User: What surface does this nanobody cover on its target, an antibiotic biosynthesis monooxygenase from Gammaproteobacteria?

Target: MLGIVAVLQAQAGKGDALAAEMNKIAAEVRKEEGNHAYNVHQSLDDKDVVMIYEQYTDQAALEAHRENMKGLGGGLKDLLAGRPDVKLFQLAQ

Starting nanobody: EVQLVESGGGLVQAGESLRLSCAASGSISGALELGWYRQPPGKQREGVAAIKLNGGTKYAESVKGRFAISKANAKNTVYLQMNSLRPEDTAVYYCKVEGYLDDYWGQGTQVTVSS

A model of the two together, with the target as the first chain:
């Protein structure tokens, strides 16, 4: 089980729009067989900062997610201020 | 943001060896795939070697047994050991890091193998 923490910086004043777009994406991502979580959060200190917590079965599930995102991410260019900061984790057991 | 810088290219004779290095400006330990690609003169870029997240490796059929990909996570560096070089291996070699959603490419290093 792989865990993902993705931190997204919205363009100034676009945090709410970014969170809304990510929730639309989340609905499609949750249809992926290998997705176990896709939860969108806004920072309490800065509404233009959005964090997504994700879980996937394995690397194959992540590759399938990458492919699915090619069809989903088209609206993000005008909302993001830069590339997401992403950390990958293995479920500790 | 990850920036990639390749080094170790040059002119060598057929049968000789080269080791390419790719220095990353950030951590590569979580990358989904680390790879080497090459673009021969007048041809499209093609895959050469890759390391997956689980440590598994893949090679193009034309380089199996001659090339070896490796990484040093502590140095944020990917390597390509190229043995028994052939004139057909002449190309610009590119390092690629496949991140979560984005790919990062180096600018390339020239390898020229004379007969």
């Amino acid at each position: 089980m792989l865990g993902i923490v993705a931190v997204l910086q919205a363009q100034a004043g676009k945090g709410d729009a970014l969170a809304a777009e990510m929730n639309k994406i989340a609905a499609e991502v949750r249809k992926e067989e290998g997705n176990h979580a896709y939860n969108v959060h806004q920072s309490l200190d800065d509404k233009d900062v959005v964090m997504i917590y994700e879980q996937y079965t394995d690397q194959a599930a992540l590759e399938a997610h990458r492919e699915n995102m090619k069809g989903l991410g088209g609206g993000l260019k005008d909302l993001l201020a830069g590339r997401p900061d992403v950390k990958l984790f293995q479920l500790a057991q | 943001e990850v920036q990639l810088v390749e080094s170790g290219g040059g002119l060598v004779q057929a049968g000789e060896s080269l080791r390419l290095s790719c220095a990353a400006s950030g951590s590569i330990s979580g990358a989904l795939e680390l790879g080497w690609y090459r673009q021969p003169p007048g041809k499209q870029r093609e895959g050469v070697a890759a390391i997956k997240l689980n440590g598994g490796t893949k090679y193009a059929e034309s380089v199996k047994g001659r090339f070896a990909i490796s990484k040093a996570n502590a140095k944020n560096t990917v390597y390509l050991q190229m043995n028994s070089l052939r004139p057909e291996d002449t190309a610009v070699y590119y390092c690629k890091v496949e991140g979560y959603l984005d790919d990062y490419w180096g600018q390339g290093t020239q390898v020229t193998v004379s007969s």

Expert: It covers one face of a helix, including target residues Q59, L62, E63, H65 and R66, along with neighboring strands bearing I4, E54 and V86 and a loop bearing R83. Numbering runs sequentially along each chain, without an antibody scheme. All structures and outcomes here are computed, and none is backed by experiment. Each trial makes replacements in the reference, the best nanobody so far.

User: How does the first trial fare, with L53Y in CDR2 and D103E in CDR3?

Expert: It is inferior by the score. In the reference, binder L53 rests against target Q59 and hydrogen-bonds to it through the backbone, while binder D103 forms a salt bridge with target R66. The variant has no reliable pose. Either the bulky ring or the longer acid could be responsible, and both are dropped.

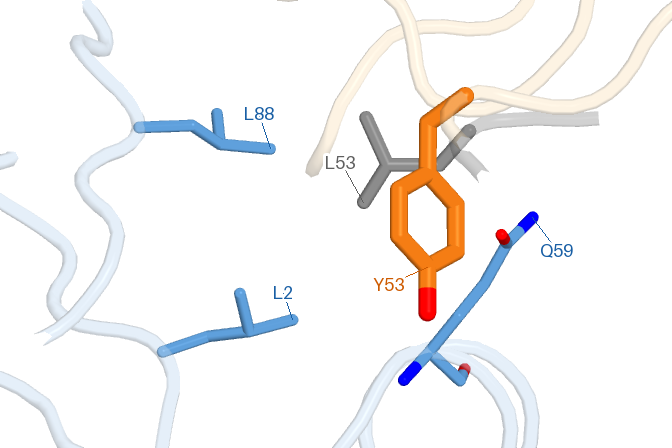
L53Y is overlaid on the earlier pose near target L2, Q59 and L88, with the old side chain gray, the new one orange and target residues blue. Each close-up shows one of several predicted models, with close polar atoms joined by dashes; the text counts only contacts that most of the models share.

User: What about L32I in CDR1 with E98Y in CDR3?

Expert: Predicted binding is much stronger, and this becomes the reference. Binder E98 pairs with target R66 but sits close to the like-charged E63. Y98 lies against both, plausibly removing repulsion while covering more of the helix. Binder I32 packs against target Q59 and L62, giving up the leucine's R66 contact and backbone hydrogen bond to Q59. Nearby, binder E33 gains a hydrogen bond to Q59. The credit cannot be divided between the two replacements.

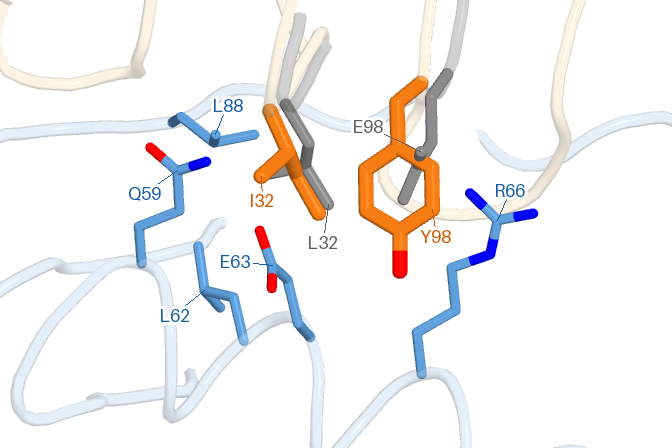
L32I and E98Y are shown with target Q59, L62, E63 and R66.

User: And G30D in CDR1?

Expert: The calculation favors it, so it joins the reference. The glycine only grazes target L88, whereas the aspartate forms a salt bridge with target R83 and touches V86. Binder S29 also gains a hydrogen bond to the V86 backbone. The new charge pair probably anchors CDR1 along this strand.

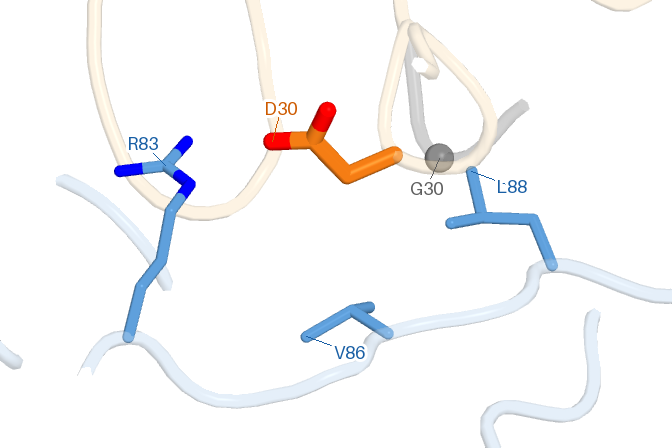
G30D is shown with target R83, V86 and L88.

User: What happens with S29M in CDR1 and K52N in CDR2?

Expert: The pair is expected to hurt and is set aside. Binder M29 trades the serine's hydrogen bond to target V86 for packing on K87 and a backbone-to-backbone bond with L88. Binder K52 lies against target Q59, which the shorter asparagine scarcely reaches. Either lost contact might matter.

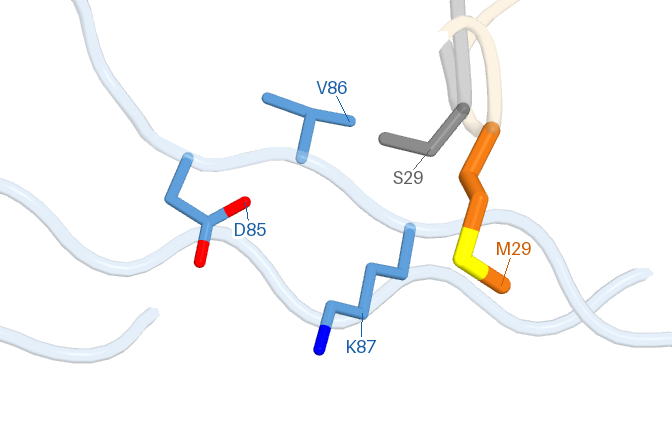
S29M is shown with target D85, V86 and K87.

User: How about I32L in CDR1, with G99N and L101E in CDR3?

Expert: Predicted binding is far weaker, so the reference stays. There, binder I32 contacts target Q59 and L62, the G99 backbone hydrogen-bonds to R66, and L101 lies across R83, P84 and V86. The variant cannot be placed with confidence. A side chain at 99 may crowd the loop, and glutamate may suit the nonpolar P84 and V86 poorly.

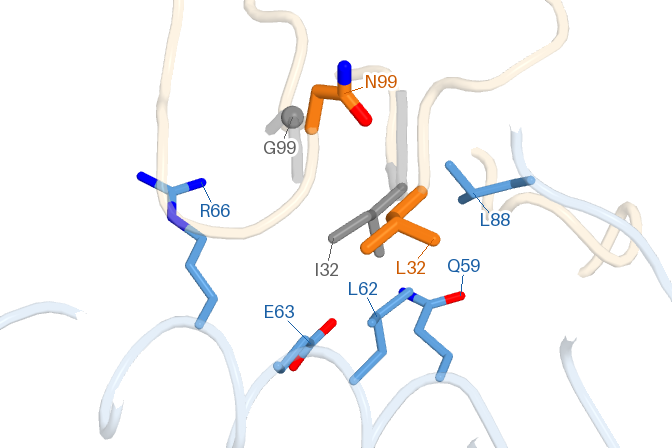
I32L and G99N are overlaid on the earlier pose near target Q59, L62, E63 and R66.

User: And I32L with G99K and D103S in CDR3?

Expert: This is heavily disfavored by the calculation and is discarded. No dependable pose emerges, but serine cannot keep binder D103's salt bridge to target R66, and lysine at 99 could bring positive charge near that arginine. This trial and the previous one both remove G99 and restore L32. Since the starting design accommodates L32, the glycine is the likelier shared concern, though it is never replaced alone.

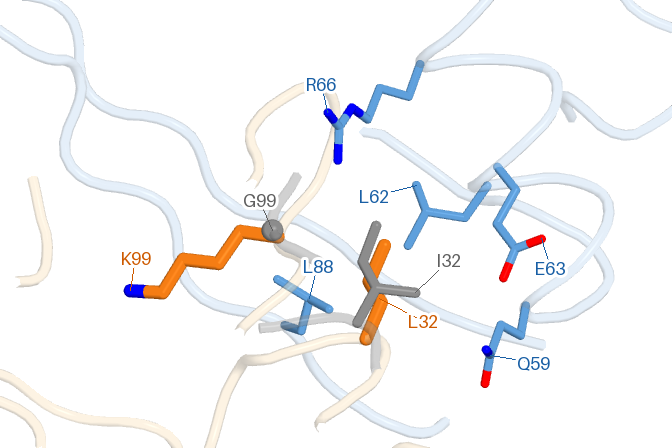
I32L and G99K are overlaid on the earlier pose near target Q59, L62, E63 and R66.

User: What does L53I do by itself in CDR2?

Expert: The score is essentially unchanged, and the reference keeps leucine. Both residues pack against target Q59 and hydrogen-bond to it through the backbone. Isoleucine touches target L2 where leucine touches L88, apparently an even exchange of hydrophobic neighbors.

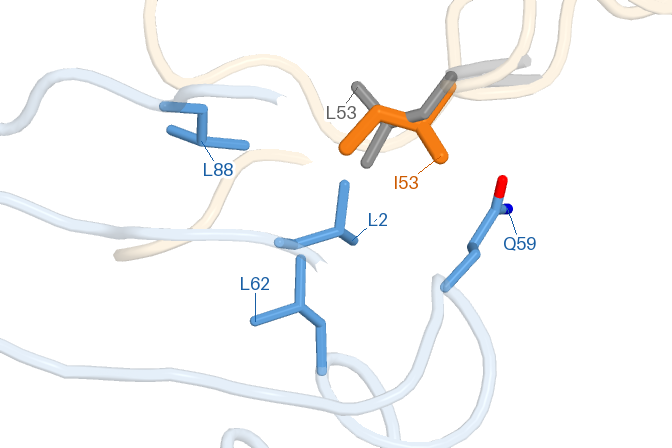
L53I is shown with target L2, Q59, L62 and L88.

User: What of Y98G, Y100F and L101D, all in CDR3?

Expert: The result is far inferior by the score, and none is adopted. Binder Y98 covers target E63 and R66, Y100 sits among I4, L62, H65 and V86, and L101 covers R83, P84 and V86. The variant yields no trustworthy pose. Glycine removes a whole ring, phenylalanine removes a hydroxyl and aspartate puts charge in place of a hydrophobic group, but their effects are not separated here.

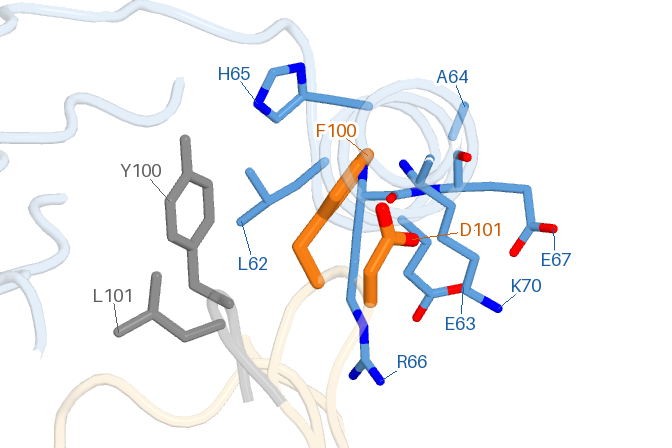
Y100F and L101D are overlaid on the earlier pose near target L62, E63, H65 and R66.

User: And L53G in CDR2?

Expert: It is expected to hurt greatly, so leucine stays. Binder L53's packing on target Q59 and L88 gives way to a model with no convincing pose. Glycine could in principle keep the backbone hydrogen bond, which suggests that the side chain matters, either for filling space or for steadying the loop.

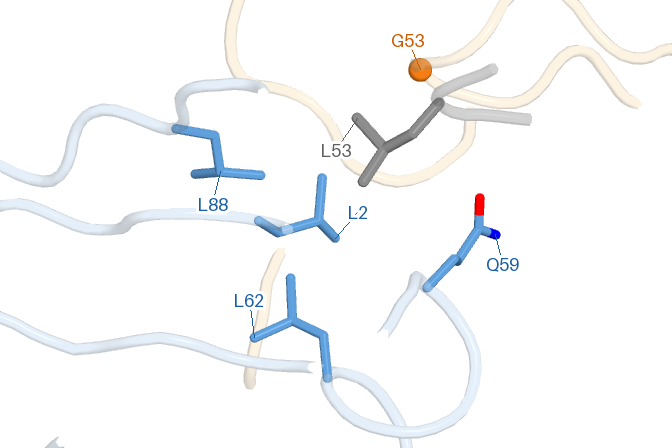
L53G is overlaid on the earlier pose near target L2, Q59 and L88.

User: How do E33K in CDR1 and Y98F in CDR3 fare?

Expert: Predicted binding is weaker, and the reference stands. Binder K33 turns a like-charge approach to target E63 into a salt bridge, but loses the glutamate's hydrogen bond to Q59. Binder F98 keeps target R66 and loses E63. Contacts also rearrange around binder I32 and Y100, the latter losing its L62 packing and H65 hydrogen bond. These losses seem to outweigh the new charge pair, though neither replacement can be singled out.

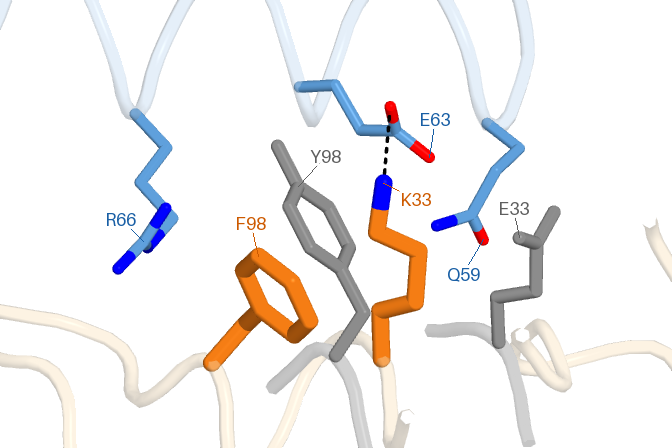
E33K and Y98F are shown with target Q59, E63 and R66.

User: What about K52N alone in CDR2?

Expert: The calculation disfavors it, and lysine is retained. Asparagine again makes only faint contact with target Q59, and binder E33 loses its hydrogen bond to that residue. The long lysine may help organize this corner. K52N could therefore account for the earlier decline with S29M, leaving the methionine's own effect uncertain.

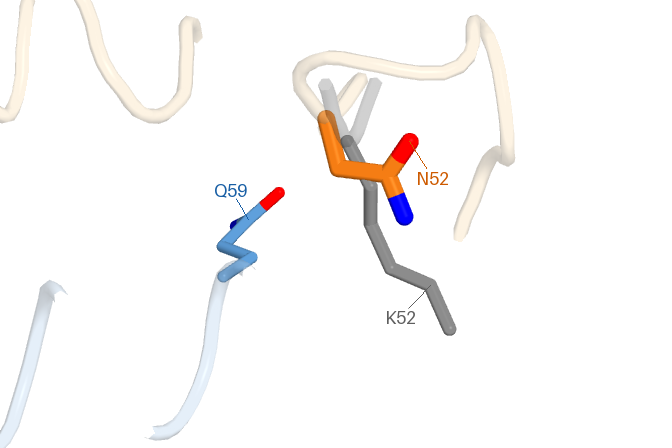
K52N is shown with target Q59.

User: And D30L in CDR1?

Expert: It is inferior by the score, so aspartate remains. Leucine cannot form the salt bridge with target R83 and only brushes V86. Binder S29 loses its bond to V86, L53 its contact with L88, and L101 its contact with R83. With aspartate ahead of both glycine and leucine, charge appears more useful here than bulk.

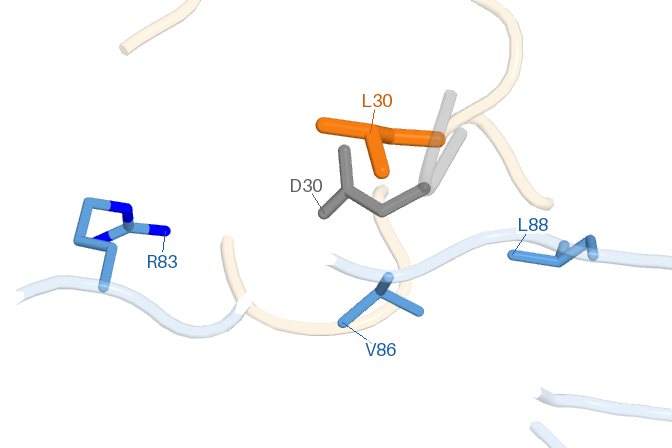
D30L is shown with target R83, V86 and L88.

User: What comes of S29N and I32N in CDR1, with L53Q in CDR2?

Expert: Predicted binding is much weaker, and all three are dropped. Binder S29 bonds to the target V86 backbone, while I32 and L53 flank Q59 and reach L62 and L88 respectively. With amides at all three positions, the pose is unresolved. Putting polar groups against those target leucines is a plausible cost, though unproven.

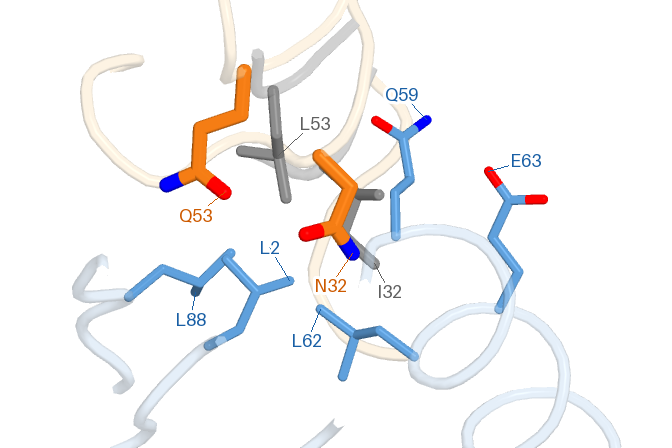
I32N and L53Q are overlaid on the earlier pose near target L2, Q59, L62 and L88.

User: How about K52Y in CDR2 with D102E in CDR3?

Expert: They are strongly disfavored by the calculation, leaving the reference as it is. Binder Y52 keeps the lysine's contact with target Q59 and adds a hydrogen bond to E63. Binder D102 is only marginally in touch with R66 and R83, and E102 has no stable partner. The pose moves, bringing binder Y100 against target A6 and E54 but away from L62, while binder I32 and E33 lose contacts with Q59. The new contacts apparently do not repay that disruption.

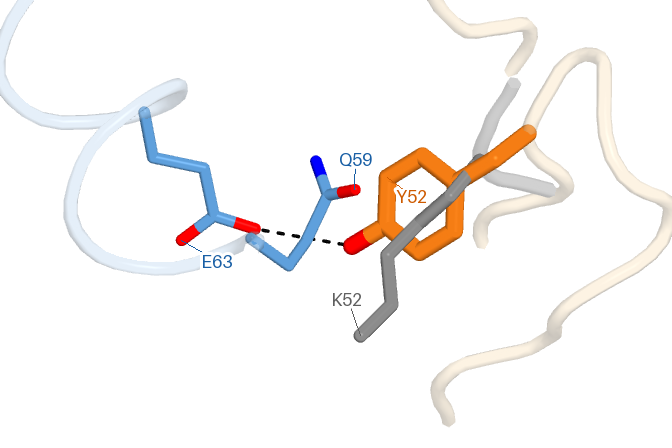
K52Y is shown with target Q59 and E63, with the old binder overlaid on the new pose.

User: And S29T in CDR1, L53I in CDR2 and Y100F in CDR3?

Expert: This set is superior by the score and becomes the reference. Binder T29 preserves the serine's hydrogen bond to the target V86 backbone, and I53 again exchanges L88 for L2 while holding Q59. Binder F100 keeps the tyrosine's packing on I4, L62, H65 and V86 without its hydrogen bonds to E54 and H65, so those bonds seem dispensable in this largely hydrophobic pocket. As L53I alone is neutral, the gain may come from S29T, Y100F or the combination. The contacts do not reveal which.

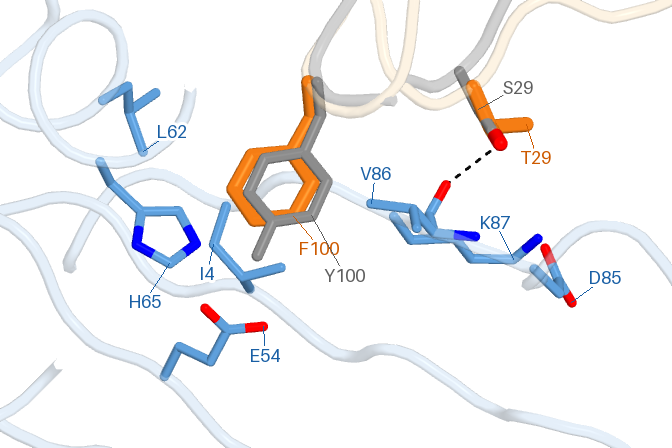
Y100F and S29T are shown with target I4, E54, L62, H65 and V86.

User: What does Y98W do in CDR3?

Expert: It is expected to hurt severely, and tyrosine is kept. Binder Y98 lies against target E63 and R66, whereas the tryptophan variant has no credible pose. Its larger double ring may not fit against the helix.

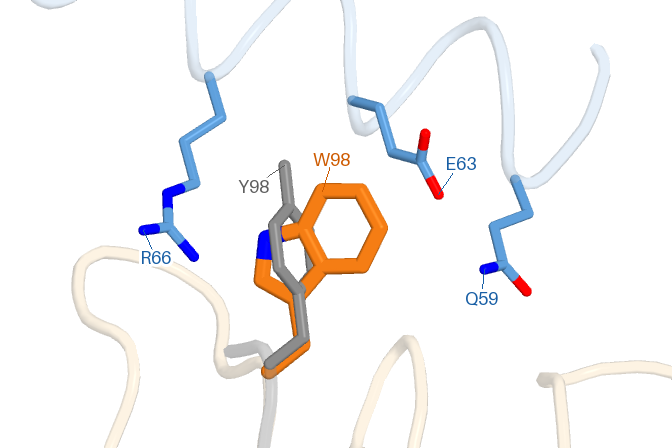
Y98W is overlaid on the earlier pose near target Q59, E63 and R66.

User: Which design is best overall?

Expert: The one carrying S29T, G30D, L32I, L53I, E98Y and Y100F. Its modelled interface is confident, and its predicted binding is far stronger than the starting design's.

Final nanobody: EVQLVESGGGLVQAGESLRLSCAASGSITDAIELGWYRQPPGKQREGVAAIKINGGTKYAESVKGRFAISKANAKNTVYLQMNSLRPEDTAVYYCKVYGFLDDYWGQGTQVTVSS

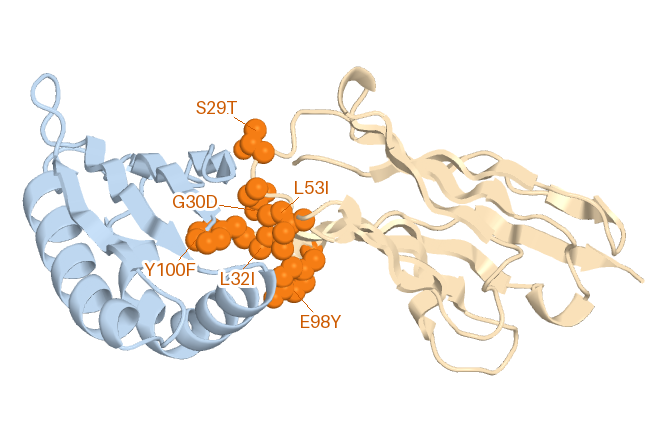
The final complex has the target in pale blue, the binder in pale orange and side chains that differ from the start as orange spheres.

User: So what does this target want from a binder?

Expert: Along the target helix, the predictions favor tyrosine at binder position 98 over E63 and R66, with the G99 backbone and acidic D103 also engaging R66. Around target Q59, they favor isoleucine at 32, leucine or isoleucine at 53, and retaining K52 and E33. The pocket formed by target I4, L62, H65 and V86 takes an aromatic ring at 100, with no apparent need for a hydroxyl.

At the target's loop and strand, they favor aspartate at binder position 30 opposite R83, which binder Y104 also contacts. A small hydroxyl residue at 29 bonds to the V86 backbone, and leucine at 101 covers P84 and V86.

Single replacements argue against glycine at 53, tryptophan at 98, asparagine at 52 and leucine at 30. With less certainty, because they come only in combinations, the predictions also disfavor side chains at 99, acids at 101 and amides at 32 and 53.